# Designing a minibinder for a Streptomyces acyl-CoA thioester hydrolase

The target was an acyl-CoA thioester hydrolase from Streptomyces.

Target sequence: MTRLPLFHSTVRPEWIDYNGHMSEAFYVLVFGHATDALMDETGLGSGYRESTGCSLYTVESHIRFLQDVPDTAHLAVRTRVLGAAVRKAHFAHEMYLVSDPASEPASAAAPVATTELLAVHVDQRAGRAAAFPDAVRRRFTELTEPAPVWAGRSIAAVA

Starting binder sequence: RKFDFGKDNEPYELDIRRYKDKDGKWVTDLKMYFDPENEEQEKYFKERFPEMAKILAEISGIEKFFLYPEDRSFFKQ

Predicted starting complex, target first:
């Protein structure tokens, strides 16, 4: 039983709007990087894409913006696999402020943003959905955990 | 705080959907949810939504996208 590592990111000056807070687009970027980290952990990283022409495409995301992120902040993103089917997977990310680039969120911390997303495994050359390799699907099954109470409002569970 | 508009601290939300159109090109729909009875929230989102969508298109390599505000009536209870 292994859990996904946290994804860490530090806010860059370019991400900060004129009010001194991270712009909404860059919350989405950080979540995208967390999804890239998930792909690396499940055998769907850049080497897989280069050798097979297949990739994981996020086709639906539902983002909640809960708290401002100031400049120079350090972020940690917790990723949860909520389910996987033959060609698609359901994930969630929770973004937290942390005190340094490698620390974990405090146990009572609330996320500054959340996302729930649906991704499809796509054969890019054929232009259509393709089945996950068996090893990848087993890995998703091993990682699957119950959905948080805030999930499932906009994205249907996958079986 | 820019996400706190003086009410029950209702978060604002963004849906992103990607699908292929009839010509086989990837399209991204962005739908921003706001409370239609909160004029300050509506103004804020309308002012920021086009720039946010432009930045998202740049960082995601999206060739085609649609923008629209969304009624948050399902939160109005």
């Amino acid at each position: 039983m292994t859990r996904l590592p946290l994804f860490h990111s530090t806010v860059r000056p370019e991400w900060i709007d004129y009010n001194g807070h991270m712009s909404e687009a860059f919350y989405v970027l950080v979540f995208g990087h967390a999804t890239d980290a998930l792909m690396d952990e499940t055998g769907l990283g850049s080497g897989y894409r280069e050798s097979t022409g297949c990739s994981l495409y996020t086709v639906e995301s539902h983002i909640r913006f809960l708290q401002d992120v100031p400049d120079t902040a350090h972020l940690a993103v917790r990723t949860r696999v909520l389910g996987a089917a033959v060609r698609k997977a359901h994930f969630a990310h929770e973004m937290y402020l942390v005190s340094d680039p490698a620390s974990e969120p405090a146990s009572a911390a609330a996320p500054v943003a959340t996302t729930e997303l649906l991704a499809v495994h796509v054969d890019q050359r054929a232009g259509r959905a393709a089945a996950f390799p068996d090893a990848v699907r087993r890995r998703f099954t091993e990682l699957t955990e119950p959905a948080p109470v805030w999930a499932g409002r906009s994205i249907a569970a996958v079986a | 705080r820019k996400f706190d508009f003086g009410k029950d601290n209702e978060p604002y939300e963004l849906d992103i959907r990607r699908y292929k159109d009839k010509d086989g090109k990837w399209v991204t729909d962005l739908k921003m949810y706001f409370d239609p009875e909160n004029e300050e929230q509506e103004k804020y989102f309308k002012e920021r939504f086009p720039e946010m969508a432009k930045i998202l298109a740049e960082i995601s390599g999206i060739e085609k996208f649609f923008l629209y505000p969304e009624d948050r009536s399902f939160f109005k209870q």

All structures and effects on binding described here were computed, and none was tested by experiment.

## Trial 1: F to K at position 5, P to A at 36, I to L at 59

With these three mutations, predicted binding was much stronger, and all were carried forward. In a binder loop, F5 had made no lasting contact, whereas K5 lay against target Q67. On the binder helix, L59 kept the contact of I59 with target L29 and also reached F26. Binder loop position 36 stayed out of contact. Wider hydrophobic coverage may have contributed, but no mutation was tested alone.

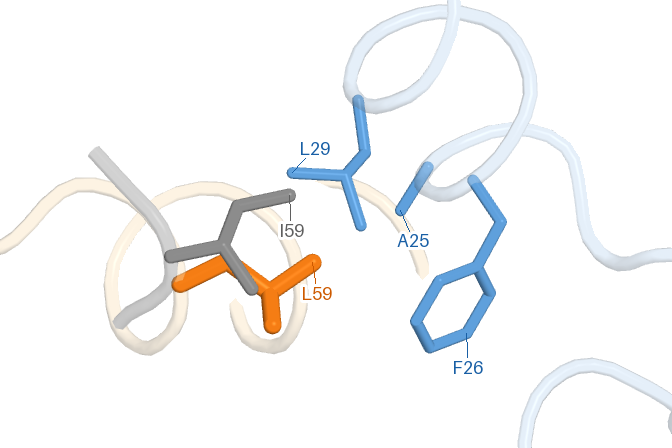
I to L at position 59, with the old side chain in gray, the new one in orange, and target A25, F26 and L29 in blue. The close-ups each come from a single predicted structure, whose polar contacts are dashed; only those that persist from model to model count as bonds in the text.

## Trial 2: L to E at position 14, R to F at 18, W to V at 26

This combination ranked worse and was dropped. In the binder's first strand, L14 and R18 had formed backbone hydrogen bonds with target I63 and V59, and both bonds disappeared as the binder took a different pose. E14 found no stable partner, F18 lay against target V122, G127 and R128, and second-strand V26 traded packing against target Y57 for a backbone hydrogen bond to it and contacts with Q124 and G127. A charge facing hydrophobic target I63 and F65 may have disfavored the old pose, though the effects were not separated.

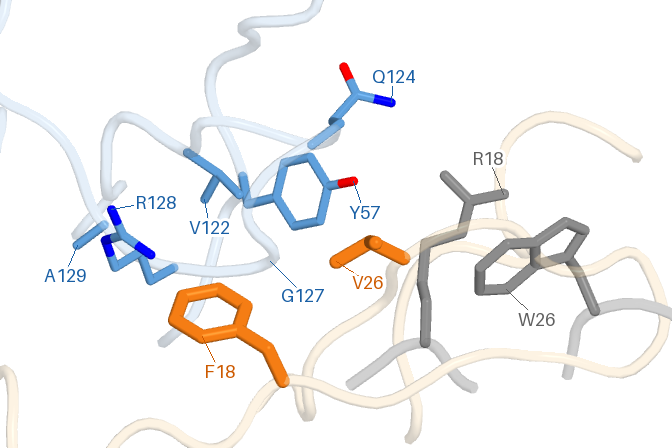
R to F at position 18 and W to V at 26, with the old binder overlaid on the new pose, near target Y57, V122, Q124, G127 and R128.

## Trial 3: R to Y at position 18

Tyrosine at position 18 reduced predicted binding, so arginine stayed. Binder Y18 preserved the backbone hydrogen bond with target V59 and added packing against it, while binder F3 and R17 gained contacts with target E24 and E60, respectively. These gains did not explain the decline.

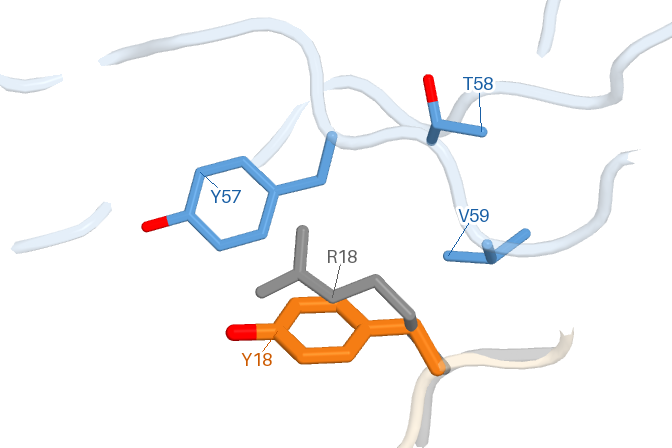
R to Y at position 18, beside target Y57, T58 and V59.

## Trial 4: L to F at position 14

The phenylalanine variant was inferior by the score and was set aside. Like L14, binder F14 paired its backbone with target I63 and rested against I63 and F65. It also reached target E24, but neighboring binder E13 lost its hydrogen bond to target H62. The larger ring may have disturbed the seating of the strand.

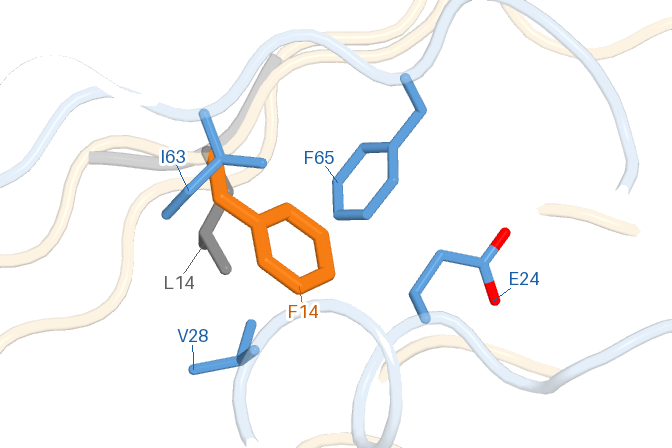
L to F at position 14, among target E24, V28, I63 and F65.

## Trial 5: K to H at position 5

Histidine left predicted binding essentially unchanged, and lysine was retained. Binder K5 had rested against target Q67, while H5 only grazed Q67 and D68. Elsewhere, binder E10 met target L66 and binder R17 formed a salt bridge with target E60, perhaps offsetting the looser loop contact.

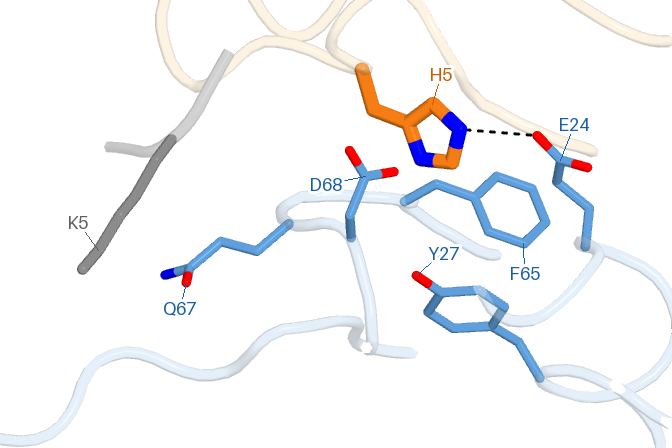
K to H at position 5, with the old binder overlaid on the new pose, near target E24, Y27, F65, Q67 and D68.

## Trial 6: Y to L at position 12

Leucine at this loop position improved predicted binding and joined the best design so far. Binder Y12 and L12 both packed against target E24 and F65 and shared a backbone hydrogen bond with F65. The aromatic ring thus seemed dispensable, but the matching contacts gave no clear reason for the gain.

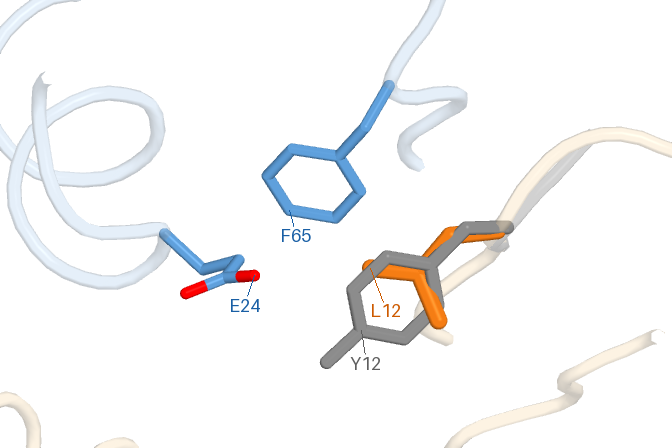
Y to L at position 12, next to target E24 and F65.

## Trial 7: E to N at position 13, R to A at 17, I to L at 55

Together these mutations ranked far worse, and none was kept. In the binder strand, E13 had touched target H62 and R64, and R17 had formed a salt bridge with target E60. On the helix, I55 had covered target A25 and F26. The mutant could not be placed reliably on the target, so its contacts were unknown. Removing two charges that complemented the target strand was one possible cause, but the helix mutation could not be excluded.

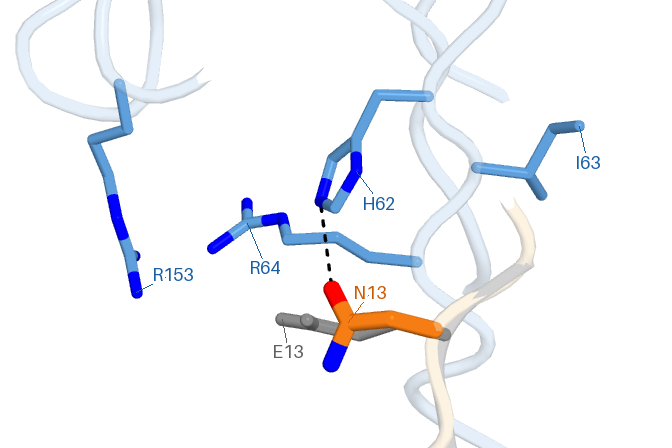
E to N at position 13, shown with target H62, I63, R64 and R153.

## Trial 8: I to L at position 16

Predicted binding was weaker with leucine here, and isoleucine remained. Binder L16 held the backbone hydrogen bond with target S61 but lost the packing against I63. Salt bridges from binder K2 to target E24 and binder R48 to target D17 also vanished, as did the contact of binder I55 with target F26. Isoleucine branches at the beta carbon, which generally suits strands and probably placed its bulk better against target I63.

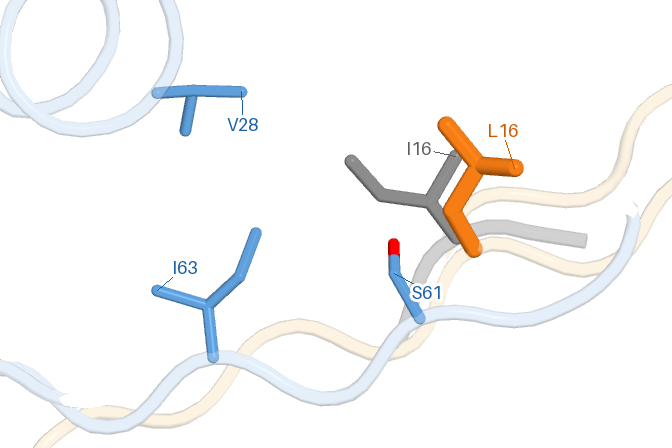
I to L at position 16, near target V28, S61 and I63.

## Trial 9: S to F at position 60

This mutation was superior by the score and was carried forward. Binder S60, on the helix, had no persistent contact, whereas F60 reached target V28 and L29. The large nonpolar ring likely covered a hydrophobic surface that serine was too small and polar to use.

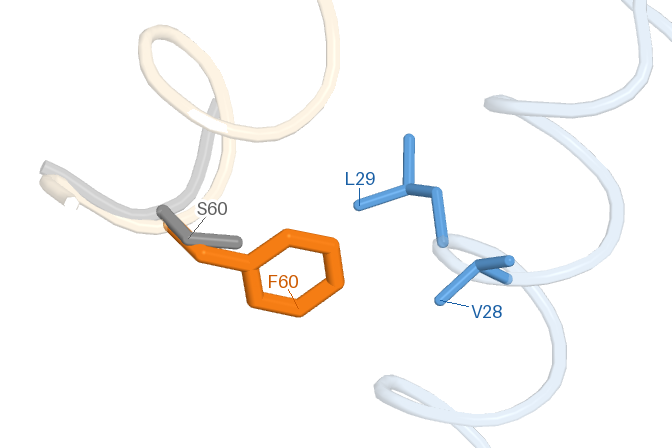
S to F at position 60, beside target V28 and L29.

## Trial 10: E to K at position 37

The charge reversal ranked better and entered the best design so far. Neither residue at this binder loop position made a steady contact. Elsewhere, binder K5 gained packing against target E24 and a backbone hydrogen bond to D68. Less favorably, binder D4 approached the like-charged target D68, and binder R17 stopped packing against target E60. Any benefit was presumably indirect, through overall charge or loop shape.

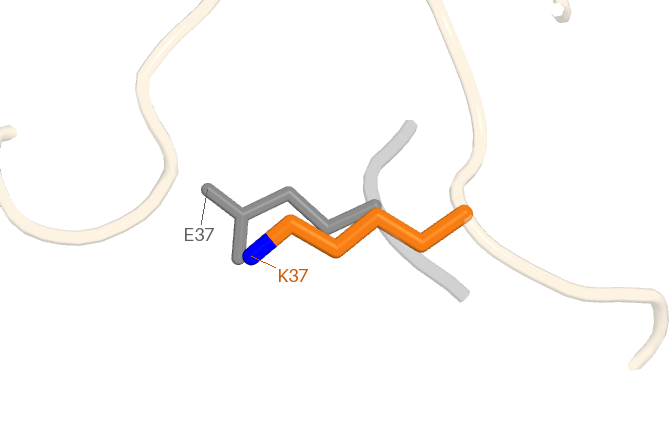
E to K at position 37, with no target residue near enough to be drawn.

## Trial 11: I to L at position 16, M to I at 52, D to N at 71

These mutations were expected to hurt binding and were discarded. Binder L16 again lost contact with target I63. Helix residue I52 touched target E24 and A25 as M52 had, and position 71, in the binder's third strand, remained out of contact. Binder R1 gained a salt bridge with target D68, but binder K5 and G6 lost backbone hydrogen bonds to target D68 and L66. The result agreed with trial 8 and revealed little about the other two mutations.

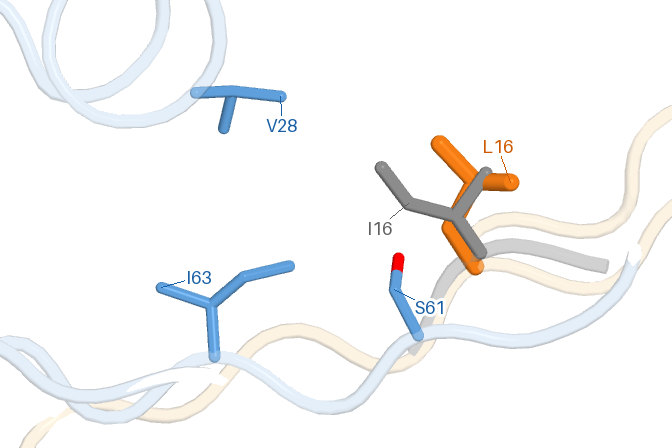
I to L at position 16, shown with target V28, S61 and I63.

## Trial 12: R to Y at position 18

Repeated on the newer design, this mutation greatly reduced predicted binding and was again rejected. Binder R18 by now lay against target Y57. Y18 packed against target T58 and V59 instead, keeping the backbone bond to V59, and binder Y44 lost its hydrogen bond to target N19. Arginine can pair favorably with an aromatic ring, so losing target Y57 may have deepened the penalty, although it would not explain trial 3.

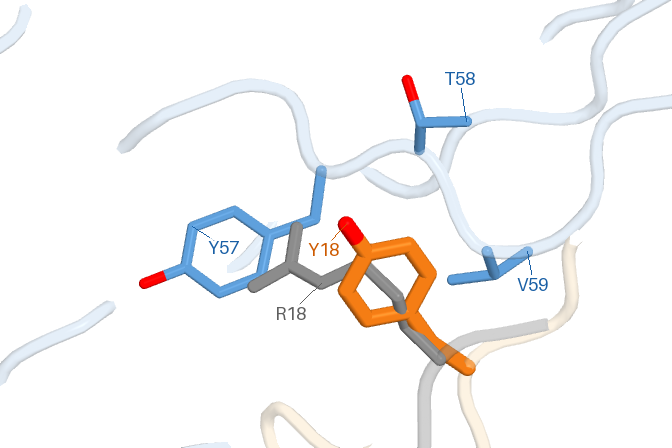
R to Y at position 18, alongside target Y57, T58 and V59.

## Trial 13: L to I at position 14

Isoleucine at position 14 was far inferior by the score, so leucine stayed. Binder I14 retained the backbone bond with target I63 and the packing against I63 and F65. The losses lay on the binder helix, where Y44 no longer bonded to target N19 and R48 no longer packed against target E24. Moving the branch nearer the backbone may have shifted the fit, though the local contacts did not show how.

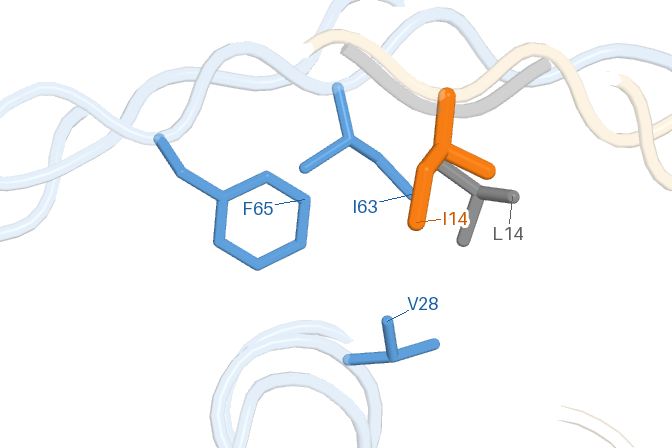
L to I at position 14, facing target V28, I63 and F65.

## Trial 14: K to W at position 5

Predicted binding was weaker with tryptophan, which was not adopted. By this stage, binder K5 touched target E24, F65, Q67 and D68, with salt bridges to both acids and a backbone hydrogen bond to D68. W5 kept only the packing against target E24, Q67 and D68. A bulky neutral ring probably suited this acidic site poorly, although the earlier tolerance of histidine suggested that charge was not the whole explanation.

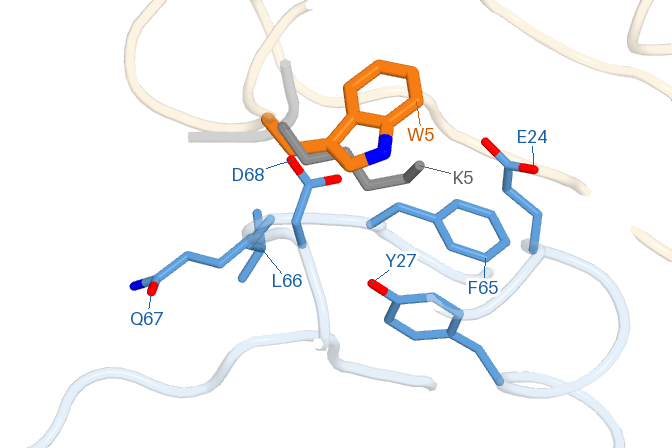
K to W at position 5, among target E24, F65, Q67 and D68.

## Trial 15: P to L at position 11, I to L at 16, P to D at 69

This set ranked far worse, leaving the best design so far in place. Binder loop residue P11 had rested against target L66, a contact that L11 did not maintain, and binder L16 once more missed target I63. Position 69, in the binder's third strand, made no steady contact either way. Binder K5 lost its salt bridge with target E24, while binder K2 gained one with target D17. Removing two prolines may have loosened the backbone, but their share of the decline was unknown.

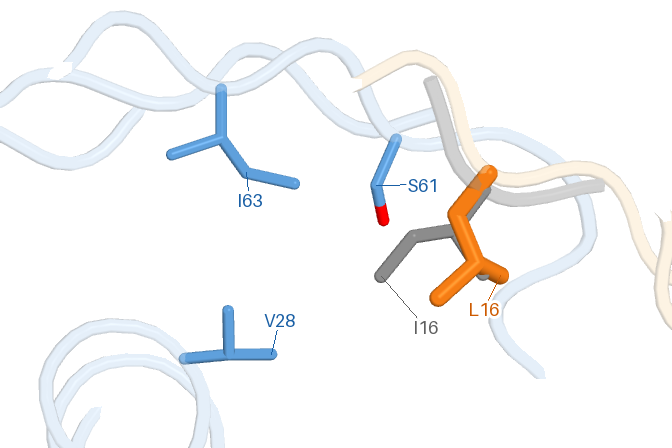
I to L at position 16, next to target V28, S61 and I63.

## Trial 16: Y to E at position 68

Glutamate at position 68 was expected to hurt, and tyrosine was kept. Neither binder Y68 nor E68, in the third strand, engaged the target consistently, so the contacts offered no explanation. An effect on the binder's own fold or charge was possible.

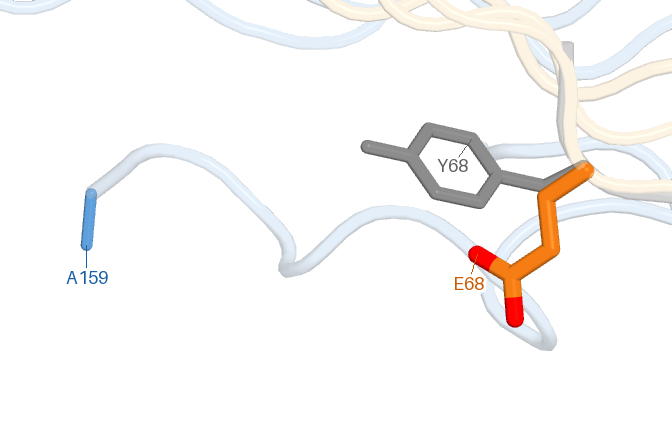
Y to E at position 68, shown with target A159.

## Trial 17: F to V at position 3, P to L at 11, R to Y at 18

Predicted binding was much weaker with this trio, and it was dropped. Binder loop position 3 had no stable contact before or after. L11 gave up target L66, and Y18 packed against target V59 in place of Y57. Binder K5 also lost target F65 and Q67, and binder G6 lost its backbone bond to target L66. Y18 alone had caused a large decline in trial 12, so the other two mutations could not be judged.

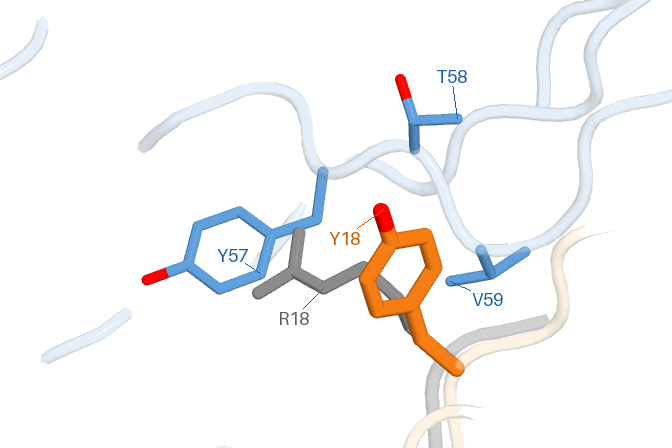
R to Y at position 18, near target Y57, T58 and V59.

## Trial 18: I to E at position 55

The glutamate variant ranked about the same, and isoleucine stayed. On the binder helix, E55 exchanged packing against target A25 and F26 for a hydrogen bond to S23. Binder R1 gained a salt bridge with target D68, while binder Y44 and R48 lost their bonds to target N19 and D17. Gains and losses appeared to balance, perhaps because position 55 had both polar and nonpolar partners within reach.

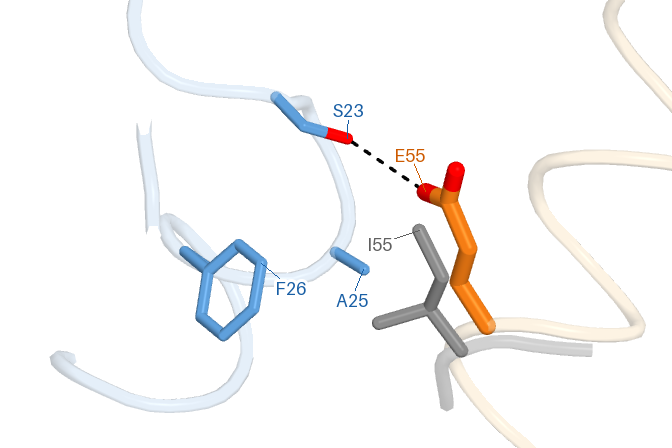
I to E at position 55, beside target S23, A25 and F26.

## Trial 19: L to V at position 14

Valine sharply reduced predicted binding and was not kept. Binder V14 still paired with the backbone of target I63 and touched I63 and F65, but binder K5 lost its packing and salt bridge with target E24, which bonded to binder K2 instead. Taken with trials 4 and 13, this suggested a site sensitive to shape, where a beta branch cost even more than an aromatic ring.

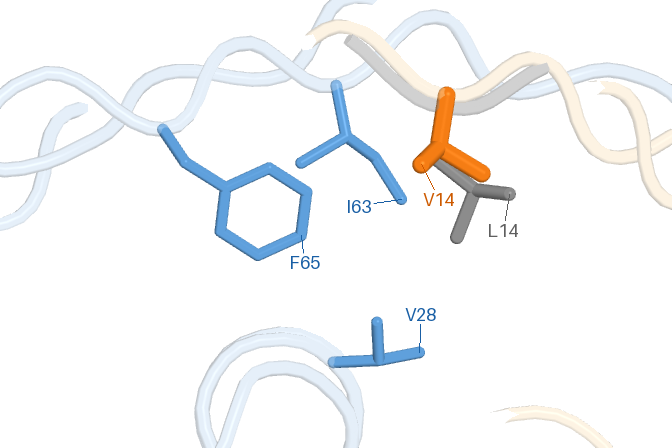
L to V at position 14, facing target V28, I63 and F65.

## The final design

The overall best was the design from trial 10, which ranked far better than the start and had a confidently predicted interface. It carried F to K at position 5, Y to L at 12, P to A at 36, E to K at 37, I to L at 59 and S to F at 60.

Final binder sequence: RKFDKGKDNEPLELDIRRYKDKDGKWVTDLKMYFDAKNEEQEKYFKERFPEMAKILAELFGIEKFFLYPEDRSFFKQ

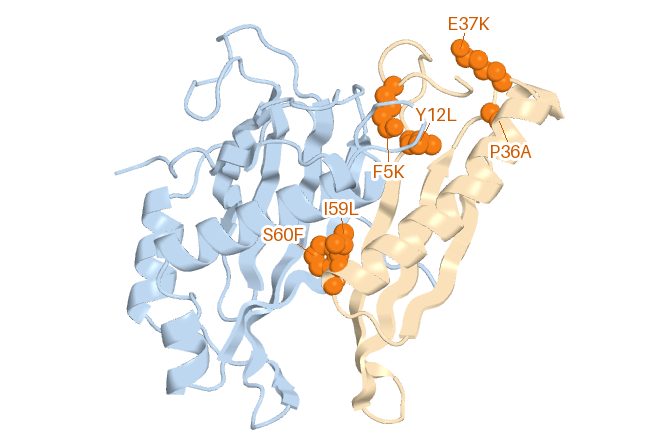
The whole final complex, with the target in pale blue, the binder in pale orange and the side chains that differ from the start as orange spheres.

## What this target wants from a binder

The predictions favored a binder strand and adjoining loop paired along a target strand, with binder positions 12, 14, 16 and 18 making backbone hydrogen bonds to target F65, I63, S61 and V59. Side chains mattered even when those bonds survived: the preferred residues were leucine at 12 and 14, isoleucine at 16 and arginine at 18. Between them, acidic binder E13 and D15 bonded to target H62.

On the binder helix, the models favored nonpolar side chains at 52, 56, 59 and 60 over the target patch of A25, F26, V28 and L29, with the clearest evidence for F60. Position 55 tolerated glutamate. Positive binder residues met the target's acids, K5 bridging E24 and D68 and R48 bridging D17 and E24, and lysine was preferred to glutamate at 37 despite having no steady contact.

The predictions argued against phenylalanine or beta-branched residues at binder position 14, leucine at 16, tyrosine at 18, tryptophan at 5 and glutamate at 68. They also favored keeping binder P11, E13 and R17, though these were changed only alongside other mutations.